# Nanobody variants against a DUF2007 domain-containing protein

The target is a DUF2007 domain-containing protein from Alphaproteobacteria.

Target sequence: MREILRTNDAVLISYAASLLEDAGIHHAVFDANMSVVEGSLGILPRRLMVEDEKATRAERLLAEAGIGQ

Starting nanobody, numbered sequentially along the chain: QVQLQESGGGLVQPGGSLRLSCAASGRISSKYLSSWFRQAPGKEREFVATANSKIDHTFYADSVQGRFTVSRDNAKNTVYLQMNSLKPEDTAVYYCAIYYLTGIYSTEYYWGQGTQVTVSS

This is the structural model for those sequences.
Amino acid sequence: MREILRTNDAVLISYAASLLEDAGIHHAVFDANMSVVEGSLGILPRRLMVEDEKATRAERLLAEAGIGQ
Amino acid sequence: QVQLQESGGGLVQPGGSLRLSCAASGRISSKYLSSWFRQAPGKEREFVATANSKIDHTFYADSVQGRFTVSRDNAKNTVYLQMNSLKPEDTAVYYCAIYYLTGIYSTEYYWGQGTQVTVSS
């Protein structure tokens, strides 16, 4: 698996995951530390992971949405 | 800095509809998410819906999927939340927020002041 997005914002991760889900791309979110809801200051970022074979397409989808630039 | 003002809240019966507006003024980047959140008394603020400024893609919380629709009017810098088939559990203060898509790290939204939605018989 390959990391295509790293952020401590739970909404951004969920939004990016929804883009991949709509495109039929399997994904996982790696969370080495628990981020809390609203008002939290995440210390460790979350990582959106995809299969290596899908990584280029996933990155393109995120870039078209303005994410990861 | 952007300033956000919500409007359109009110009292409605179960099954009814409301349309919320979020007017943005001030400086706005070209790449951002426009989001709606809500907070019921005694509960944590929860995500409702989001729209992207660059592409036609929306994302909804499971609890509102199929009942709520988020849309944007770029000419007016305004985001709408159309709420249909309202239920008592939708009662909350609704907030709009803008999240800029310009950095590797972002820990904050810019928030409006909120508008009350009450769904009651």
């Amino acid at each position: 698996m390959r990391e295509i997005l790293r952020t401590n914002d739970a909404v951004l991760i969920s939004y990016a995951a929804s883009l991949l889900e709509d495109a039929g791309i399997h994904h996982a979110v790696f969370d080495a530390n628990m981020s809390v809801v609203e008002g939290s200051l995440g210390i460790l970022p979350r990582r959106l992971m995809v299969e290596d074979e899908k990584a280029t397409r996933a990155e393109r989808l995120l870039a078209e949405a303005g994410i990861g630039q | 800095q952007v300033q956000l003002q919500e409007s359109g809240g009110g009292l409605v019966q179960p099954g009814g509809s409301l349309r919320l507006s979020c007017a943005a003024s001030g400086r706005i980047s070209s790449k951002y998410l426009s989001s709606w959140f809500r907070q019921a008394p005694g509960k944590e603020r929860e995500f409702v819906a989001t729209a992207n400024s660059k592409i036609d893609h929306t994302f909804y919380a499971d609890s509102v999927q199929g009942r709520f629709t988020v849309s944007r009017d770029n000419a007016k810098n305004t985001v709408y939340l159309q709420m249909n088939s309202l239920k008592p559990e939708d009662t909350a203060v609704y907030y709009c927020a803008i999240y800029y898509l310009t950095g590797i790290y972002s820990t904050e939204y810019y928030w409006g002041q909120g508008t009350q939605v009450t769904v009651s018989s």

All structures and binding effects here come from computation, not measurement.

## 1. Y99R

Q: The binder's Y99, in CDR3, lies against target D9 and L12. Up, down, or flat: predicted binding after Y99R?

A: Up, by a wide margin. R99 gives up L12 but forms a salt bridge with D9, and binder T107 now meets target N8 and D9. A positive charge probably suits this acidic spot better than a neutral ring. The variant becomes the incumbent, the design on which further changes are made.

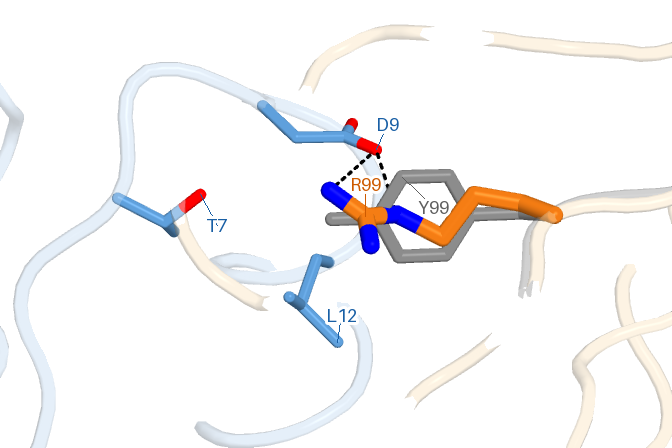
Y99R near target T7, D9 and L12, with the old side chain gray, the new one orange and target residues blue. Here and below, any dashes link polar atoms that lie close in one sampled model; a bond that most other predictions lack is treated as absent in the text.

## 2. L101F

Q: In CDR3, binder L101 rests on the target's loop residues G66 and I67. How does L101F change affinity for the target?

A: It probably lowers it. F101 touches the same two residues, so the contacts do not explain the drop. A rigid ring may fit less comfortably than leucine. L101 stays.

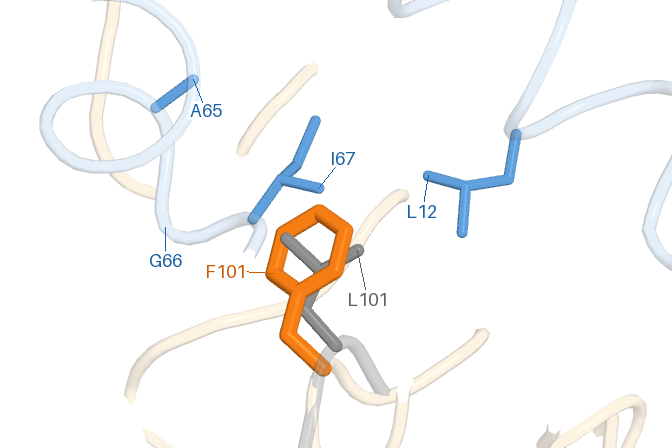
L101F with target L12, A65, G66 and I67.

## 3. S106D

Q: Binder S106, also in CDR3, only grazes target T7 and D9. Is predicted binding impaired by S106D?

A: No, it is preserved. D106 has no lasting contact with the target, and binder R99 loses its packing against D9. The position seems too peripheral for the new charge to matter much. The incumbent is kept.

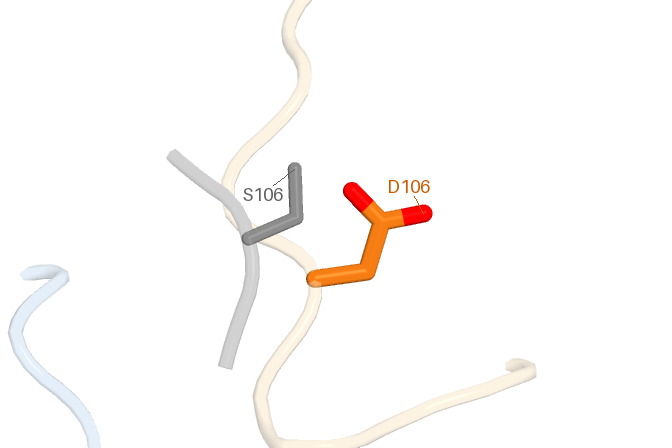
S106D, with no target residue near enough to be drawn.

## 4. N52I

Q: The binder's CDR2 residue N52 sits against target Y15 and hydrogen-bonds to it and to the backbone of A65. True or false: the N52I variant is predicted to bind less tightly than the incumbent.

A: True, far less tightly. The variant cannot be placed reliably on the target, so its contacts are unknown. Isoleucine's side chain cannot hydrogen-bond, and its branched bulk may crowd the site. N52 stays.

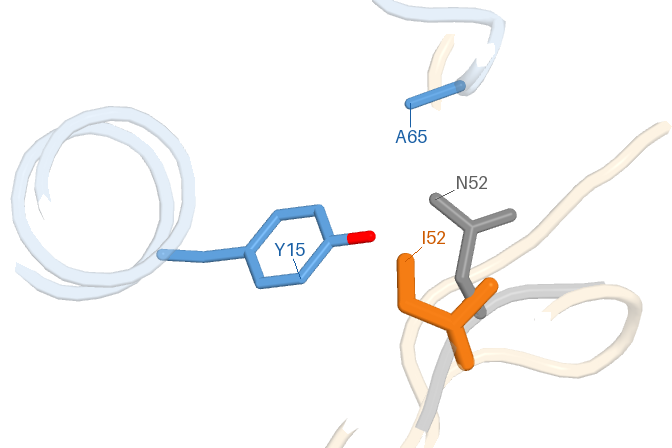
N52I with target Y15 and A65.

## 5. H57V

Q: Binder H57, in CDR2, packs against target Y15, L19 and D22. It hydrogen-bonds to S18 and D22 and makes a backbone hydrogen bond with Y15. What happens to binding when the binder carries H57V?

A: It is predicted to stay level. V57 keeps the backbone bond and the packing on Y15 and L19, but loses S18 and D22; binder Y105 also leaves target R6. The lost hydrogen bonds may be worth little because water can replace them. The incumbent stands.

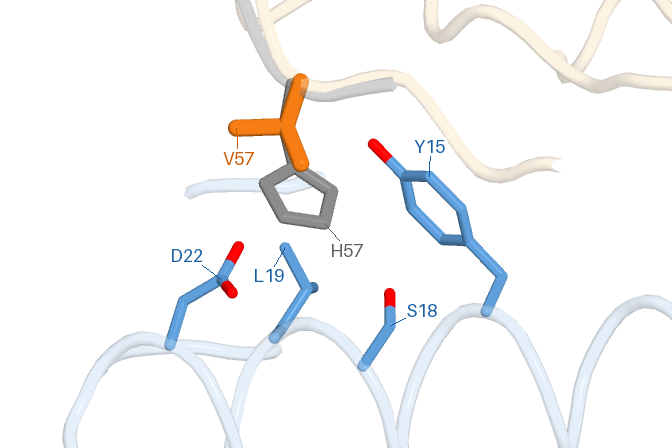
H57V with target Y15, S18, L19 and D22.

## 6. S106H

Q: The binder's S106 lightly brushes target T7 and D9. Is predicted binding preserved, improved, or reduced following S106H?

A: Preserved. H106 just reaches target N8, and binder Y105 picks up target P45. Such contacts at the rim apparently add little, and the change is not kept.

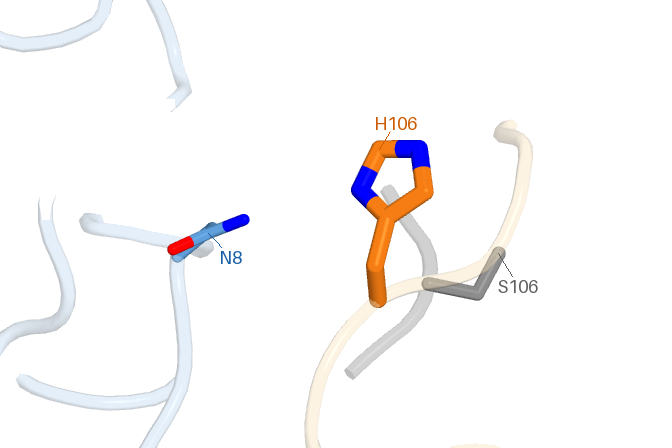
S106H with target N8.

## 7. L101M

Q: Binder L101 contacts target G66 and I67. Up, down, or flat: predicted binding after L101M?

A: Down. M101 holds on to G66 but loses I67. Methionine is hydrophobic too, but it is unbranched and flexible, so shape probably matters here as well as oiliness. L101 remains.

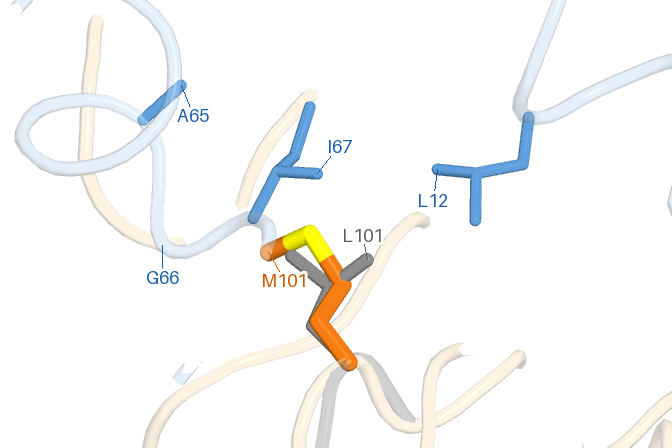
L101M with target L12, A65, G66 and I67.

## 8. L33Y and Y109K

Q: Binder L33, in CDR1, leans on target Y15, while binder Y109, in CDR3, packs against and hydrogen-bonds to target D9. How do L33Y and Y109K together change affinity?

A: They are predicted to lower it sharply, and no dependable bound arrangement emerges. Tyrosine may be too large beside Y15, or lysine may fail to replace the ring at D9 despite its complementary charge. Neither change can be blamed individually, and both are dropped.

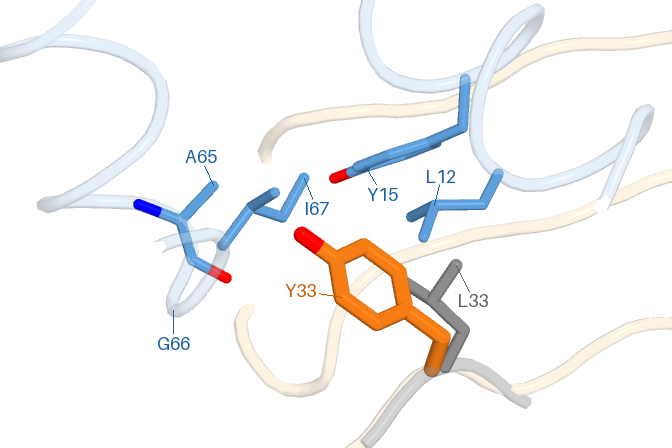
L33Y laid onto the earlier design's pose, with target L12, Y15, A65, G66 and I67.

## 9. S35I and S106R

Q: The binder's S35, in CDR1, skims target V11, and its S106 skims T7 and D9. Is predicted binding impaired by S35I with S106R?

A: No, it is preserved. I35 still hardly reaches V11, and R106 finds no stable partner. Binder K31 takes over from K54 at target G66, and binder T107 loses target N8. Neither larger side chain seems to add useful contact, and the incumbent stays.

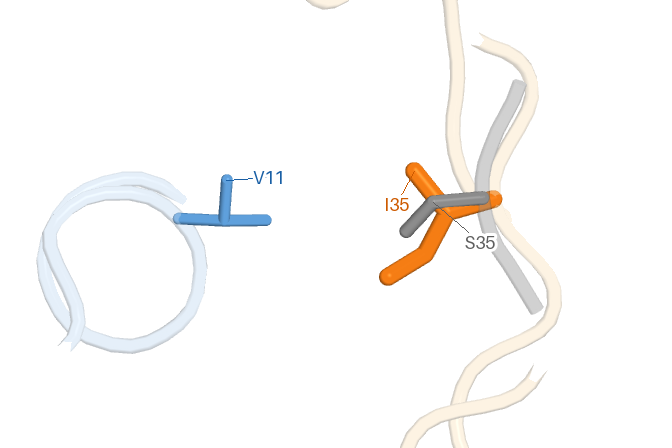
S35I with target V11.

## 10. K31R and R99Y

Q: Binder K31, in CDR1, makes glancing contact with target G66, and binder R99 forms a salt bridge with target D9. True or false: the variant with K31R and R99Y is predicted to bind less tightly than the incumbent.

A: True, and by a lot. R31 packs against G66 and hydrogen-bonds to its backbone, while Y99 returns to D9 and L12 without a salt bridge. Binder K54 loses target G66, and binder T107 loses target N8. Since variant 1 tested position 99 alone, the missing arginine there is the likely cause. Neither change is kept.

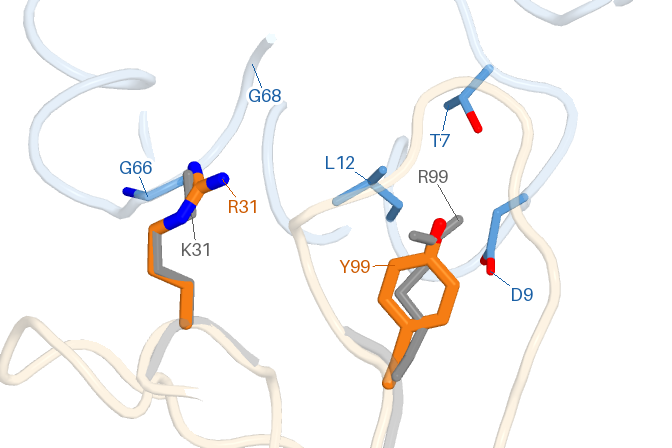
R99Y and K31R with target T7, D9, L12, G66 and G68.

## 11. F59L

Q: In CDR2, binder F59 covers S14, Y15 and S18 on a target helix. What happens to binding when the binder carries F59L?

A: It is predicted to improve. L59 keeps only S14 and Y15, and binder N52 loses its hydrogen bond to Y15. However, binder L33, T50 and I55 gain contact with target L12, V11 and L19, respectively. The smaller side chain may let its neighbors settle closer to the helix's hydrophobic face. This variant becomes the incumbent.

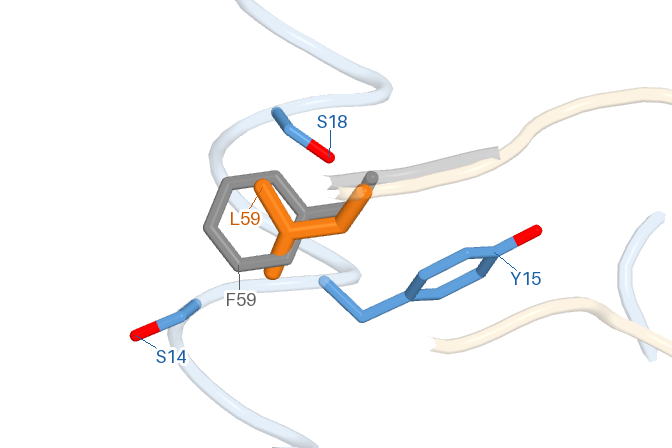
F59L with target S14, Y15 and S18.

## 12. S35D

Q: Binder S35 sits at the edge of contact with target V11. Is predicted binding preserved, improved, or reduced following S35D?

A: Reduced. D35 makes no consistent target contact, and binder L33 loses target L12, although binder T107 gains a hydrogen bond to target D9. Serine and isoleucine are both tolerated here, which suggests that a negative charge is costly near the hydrophobic V11. S35 stays.

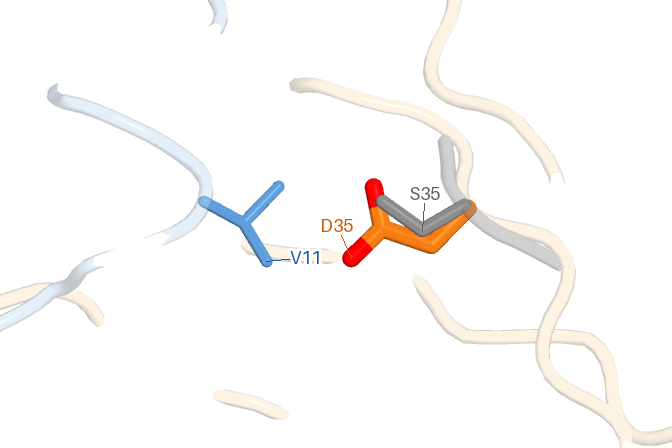
S35D with target V11.

## 13. Y105G

Q: The binder's Y105, in CDR3, has no persistent target contact in the incumbent. Up, down, or flat: predicted binding after Y105G?

A: Flat. G105 has none either, though neighboring I104 now reaches target L5. The ring appears dispensable, but removing it brings no gain, so the incumbent stands.

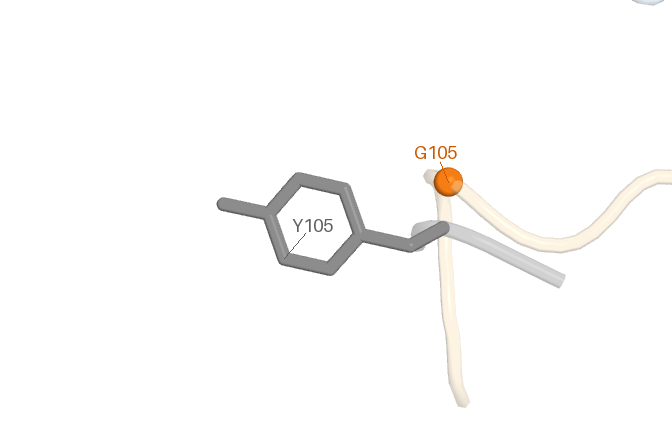
Y105G, with no target residue within drawing range.

## 14. K31R and I104V

Q: Binder K31 grazes target G66 and Q69, and binder I104, in CDR3, rests on target G68. How do K31R and I104V together change affinity?

A: They probably leave it about unchanged. R31 packs against G66 and Q69 and hydrogen-bonds to the G66 backbone. V104 meets target L5, L12 and I67 and makes a backbone hydrogen bond with T7. Binder N52 regains its bond to target Y15, but binder L33 and T50 lose target L12 and V11. Gains and losses may cancel, and the pair is not kept.

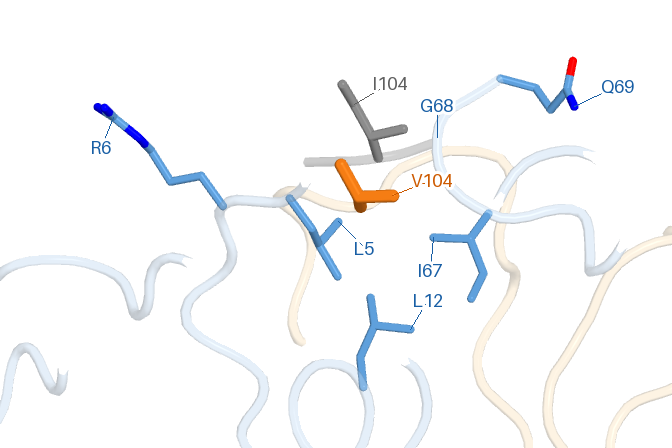
I104V with target L5, R6, L12, I67, G68 and Q69.

## 15. L101Y

Q: Binder L101 lies on target G66 and I67. Is predicted binding impaired by L101Y?

A: Yes, severely. Y101 keeps I67 but trades G66 for L12, and binder L33 and K54 lose target L12 and G66. Binder N52 gains packing on target A65, and binder H57 bonds to the target's L19 backbone, without making up the loss. As with phenylalanine and methionine, the longer side chain probably fits worse than compact leucine, which stays.

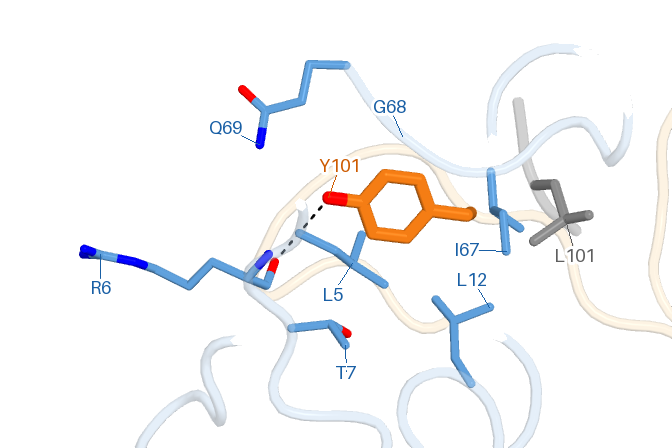
L101Y with target L5, R6, T7, L12, I67, G68 and Q69.

## 16. I104V

Q: The binder's I104 touches target G68. True or false: the variant with I104V alone is predicted to bind less tightly than the incumbent.

A: False; binding is expected to be roughly equal. V104 leaves G68 for target L5 and L12 and makes a backbone hydrogen bond with T7. This may simply exchange one seat for a comparable one. The incumbent is retained.

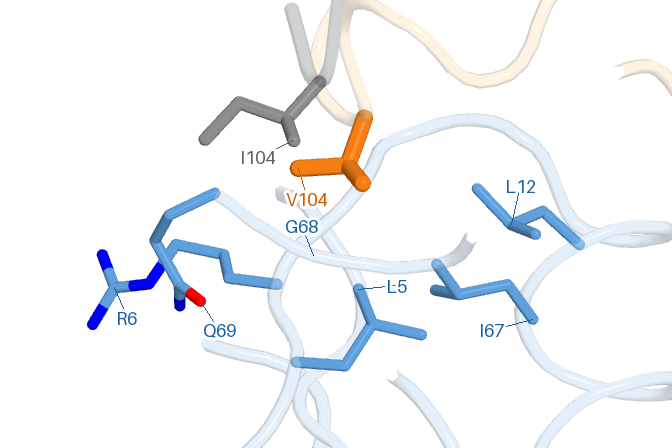
I104V with target L5, R6, L12, I67, G68 and Q69.

## 17. G103S and I104V

Q: In CDR3, binder G103 makes no regular target contact, while I104 sits on target G68. What happens to binding when the binder carries G103S and I104V?

A: It is predicted to improve. S103 makes no regular contact either. V104 packs against target L5, L12 and I67 and makes the backbone bond with T7, while binder L33 loses L12. Since I104V alone is neutral, G103S appears to contribute, at least alongside valine. Variant 14 has the same V104 contacts without a gain, so they do not explain the result; serine, being less flexible than glycine, may steady the loop. Both changes enter the incumbent.

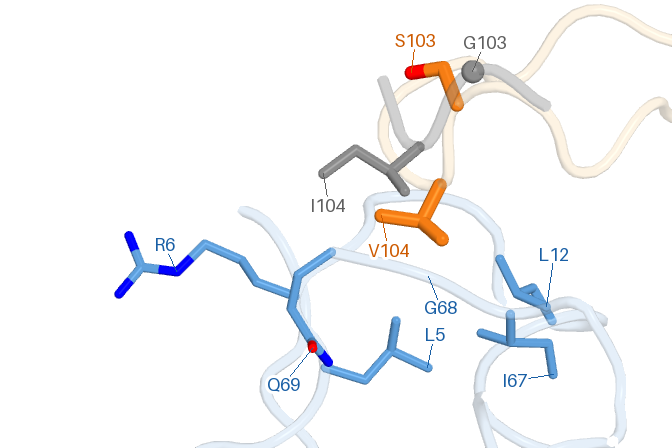
I104V and G103S with target L5, R6, L12, I67, G68 and Q69.

## 18. Y105G

Q: Binder Y105 now brushes target R6 and T7. Is predicted binding preserved, improved, or reduced following Y105G?

A: Preserved. G105 only grazes T7, and binder L33 regains target L12. The ring again seems to contribute little, and the incumbent is kept.

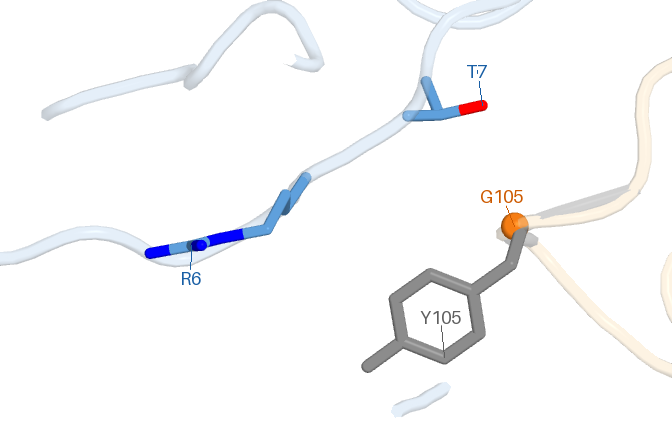
Y105G with target R6 and T7.

## The resulting design

The best design overall is variant 17, carrying F59L, Y99R, G103S and I104V. It is predicted to bind far better than the starting nanobody, and its interface is modelled with confidence.

Final sequence: QVQLQESGGGLVQPGGSLRLSCAASGRISSKYLSSWFRQAPGKEREFVATANSKIDHTLYADSVQGRFTVSRDNAKNTVYLQMNSLKPEDTAVYYCAIRYLTSVYSTEYYWGQGTQVTVSS

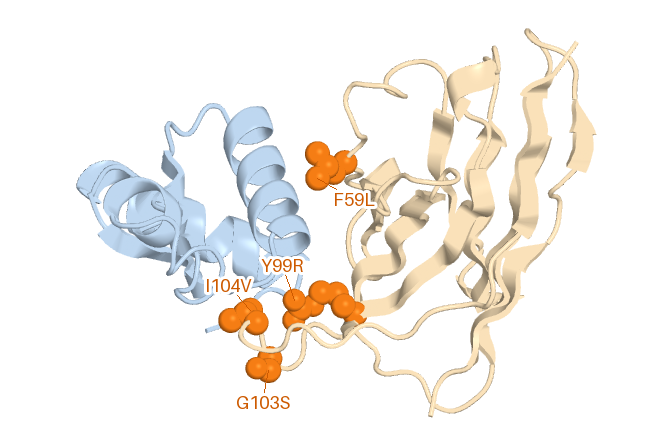
The whole final complex, with the target pale blue, the binder pale orange and side chains that differ from the start as orange spheres.

## What this target wants from a binder

The predictions favor arginine at binder position 99, paired with target D9, which binder T107 and Y109 also contact. On the target helix, binder F37, F47 and T50 cover V11, while L33, N52, H57 and L59 surround Y15. Leucine is preferred to phenylalanine at 59, and the small, polar N52 bonds to the target's A65 backbone. Binder position 101 favors leucine against target G66 and I67. Binder V104, facing hydrophobic target L5, L12 and I67, helps when paired with S103.

The predictions argue against tyrosine at binder position 99, isoleucine at 52, aspartate at 35, aromatic rings or methionine at 101, and the combination of L33Y with Y109K. The changes tried at 57, 105 and 106 are tolerated but offer no expected gain.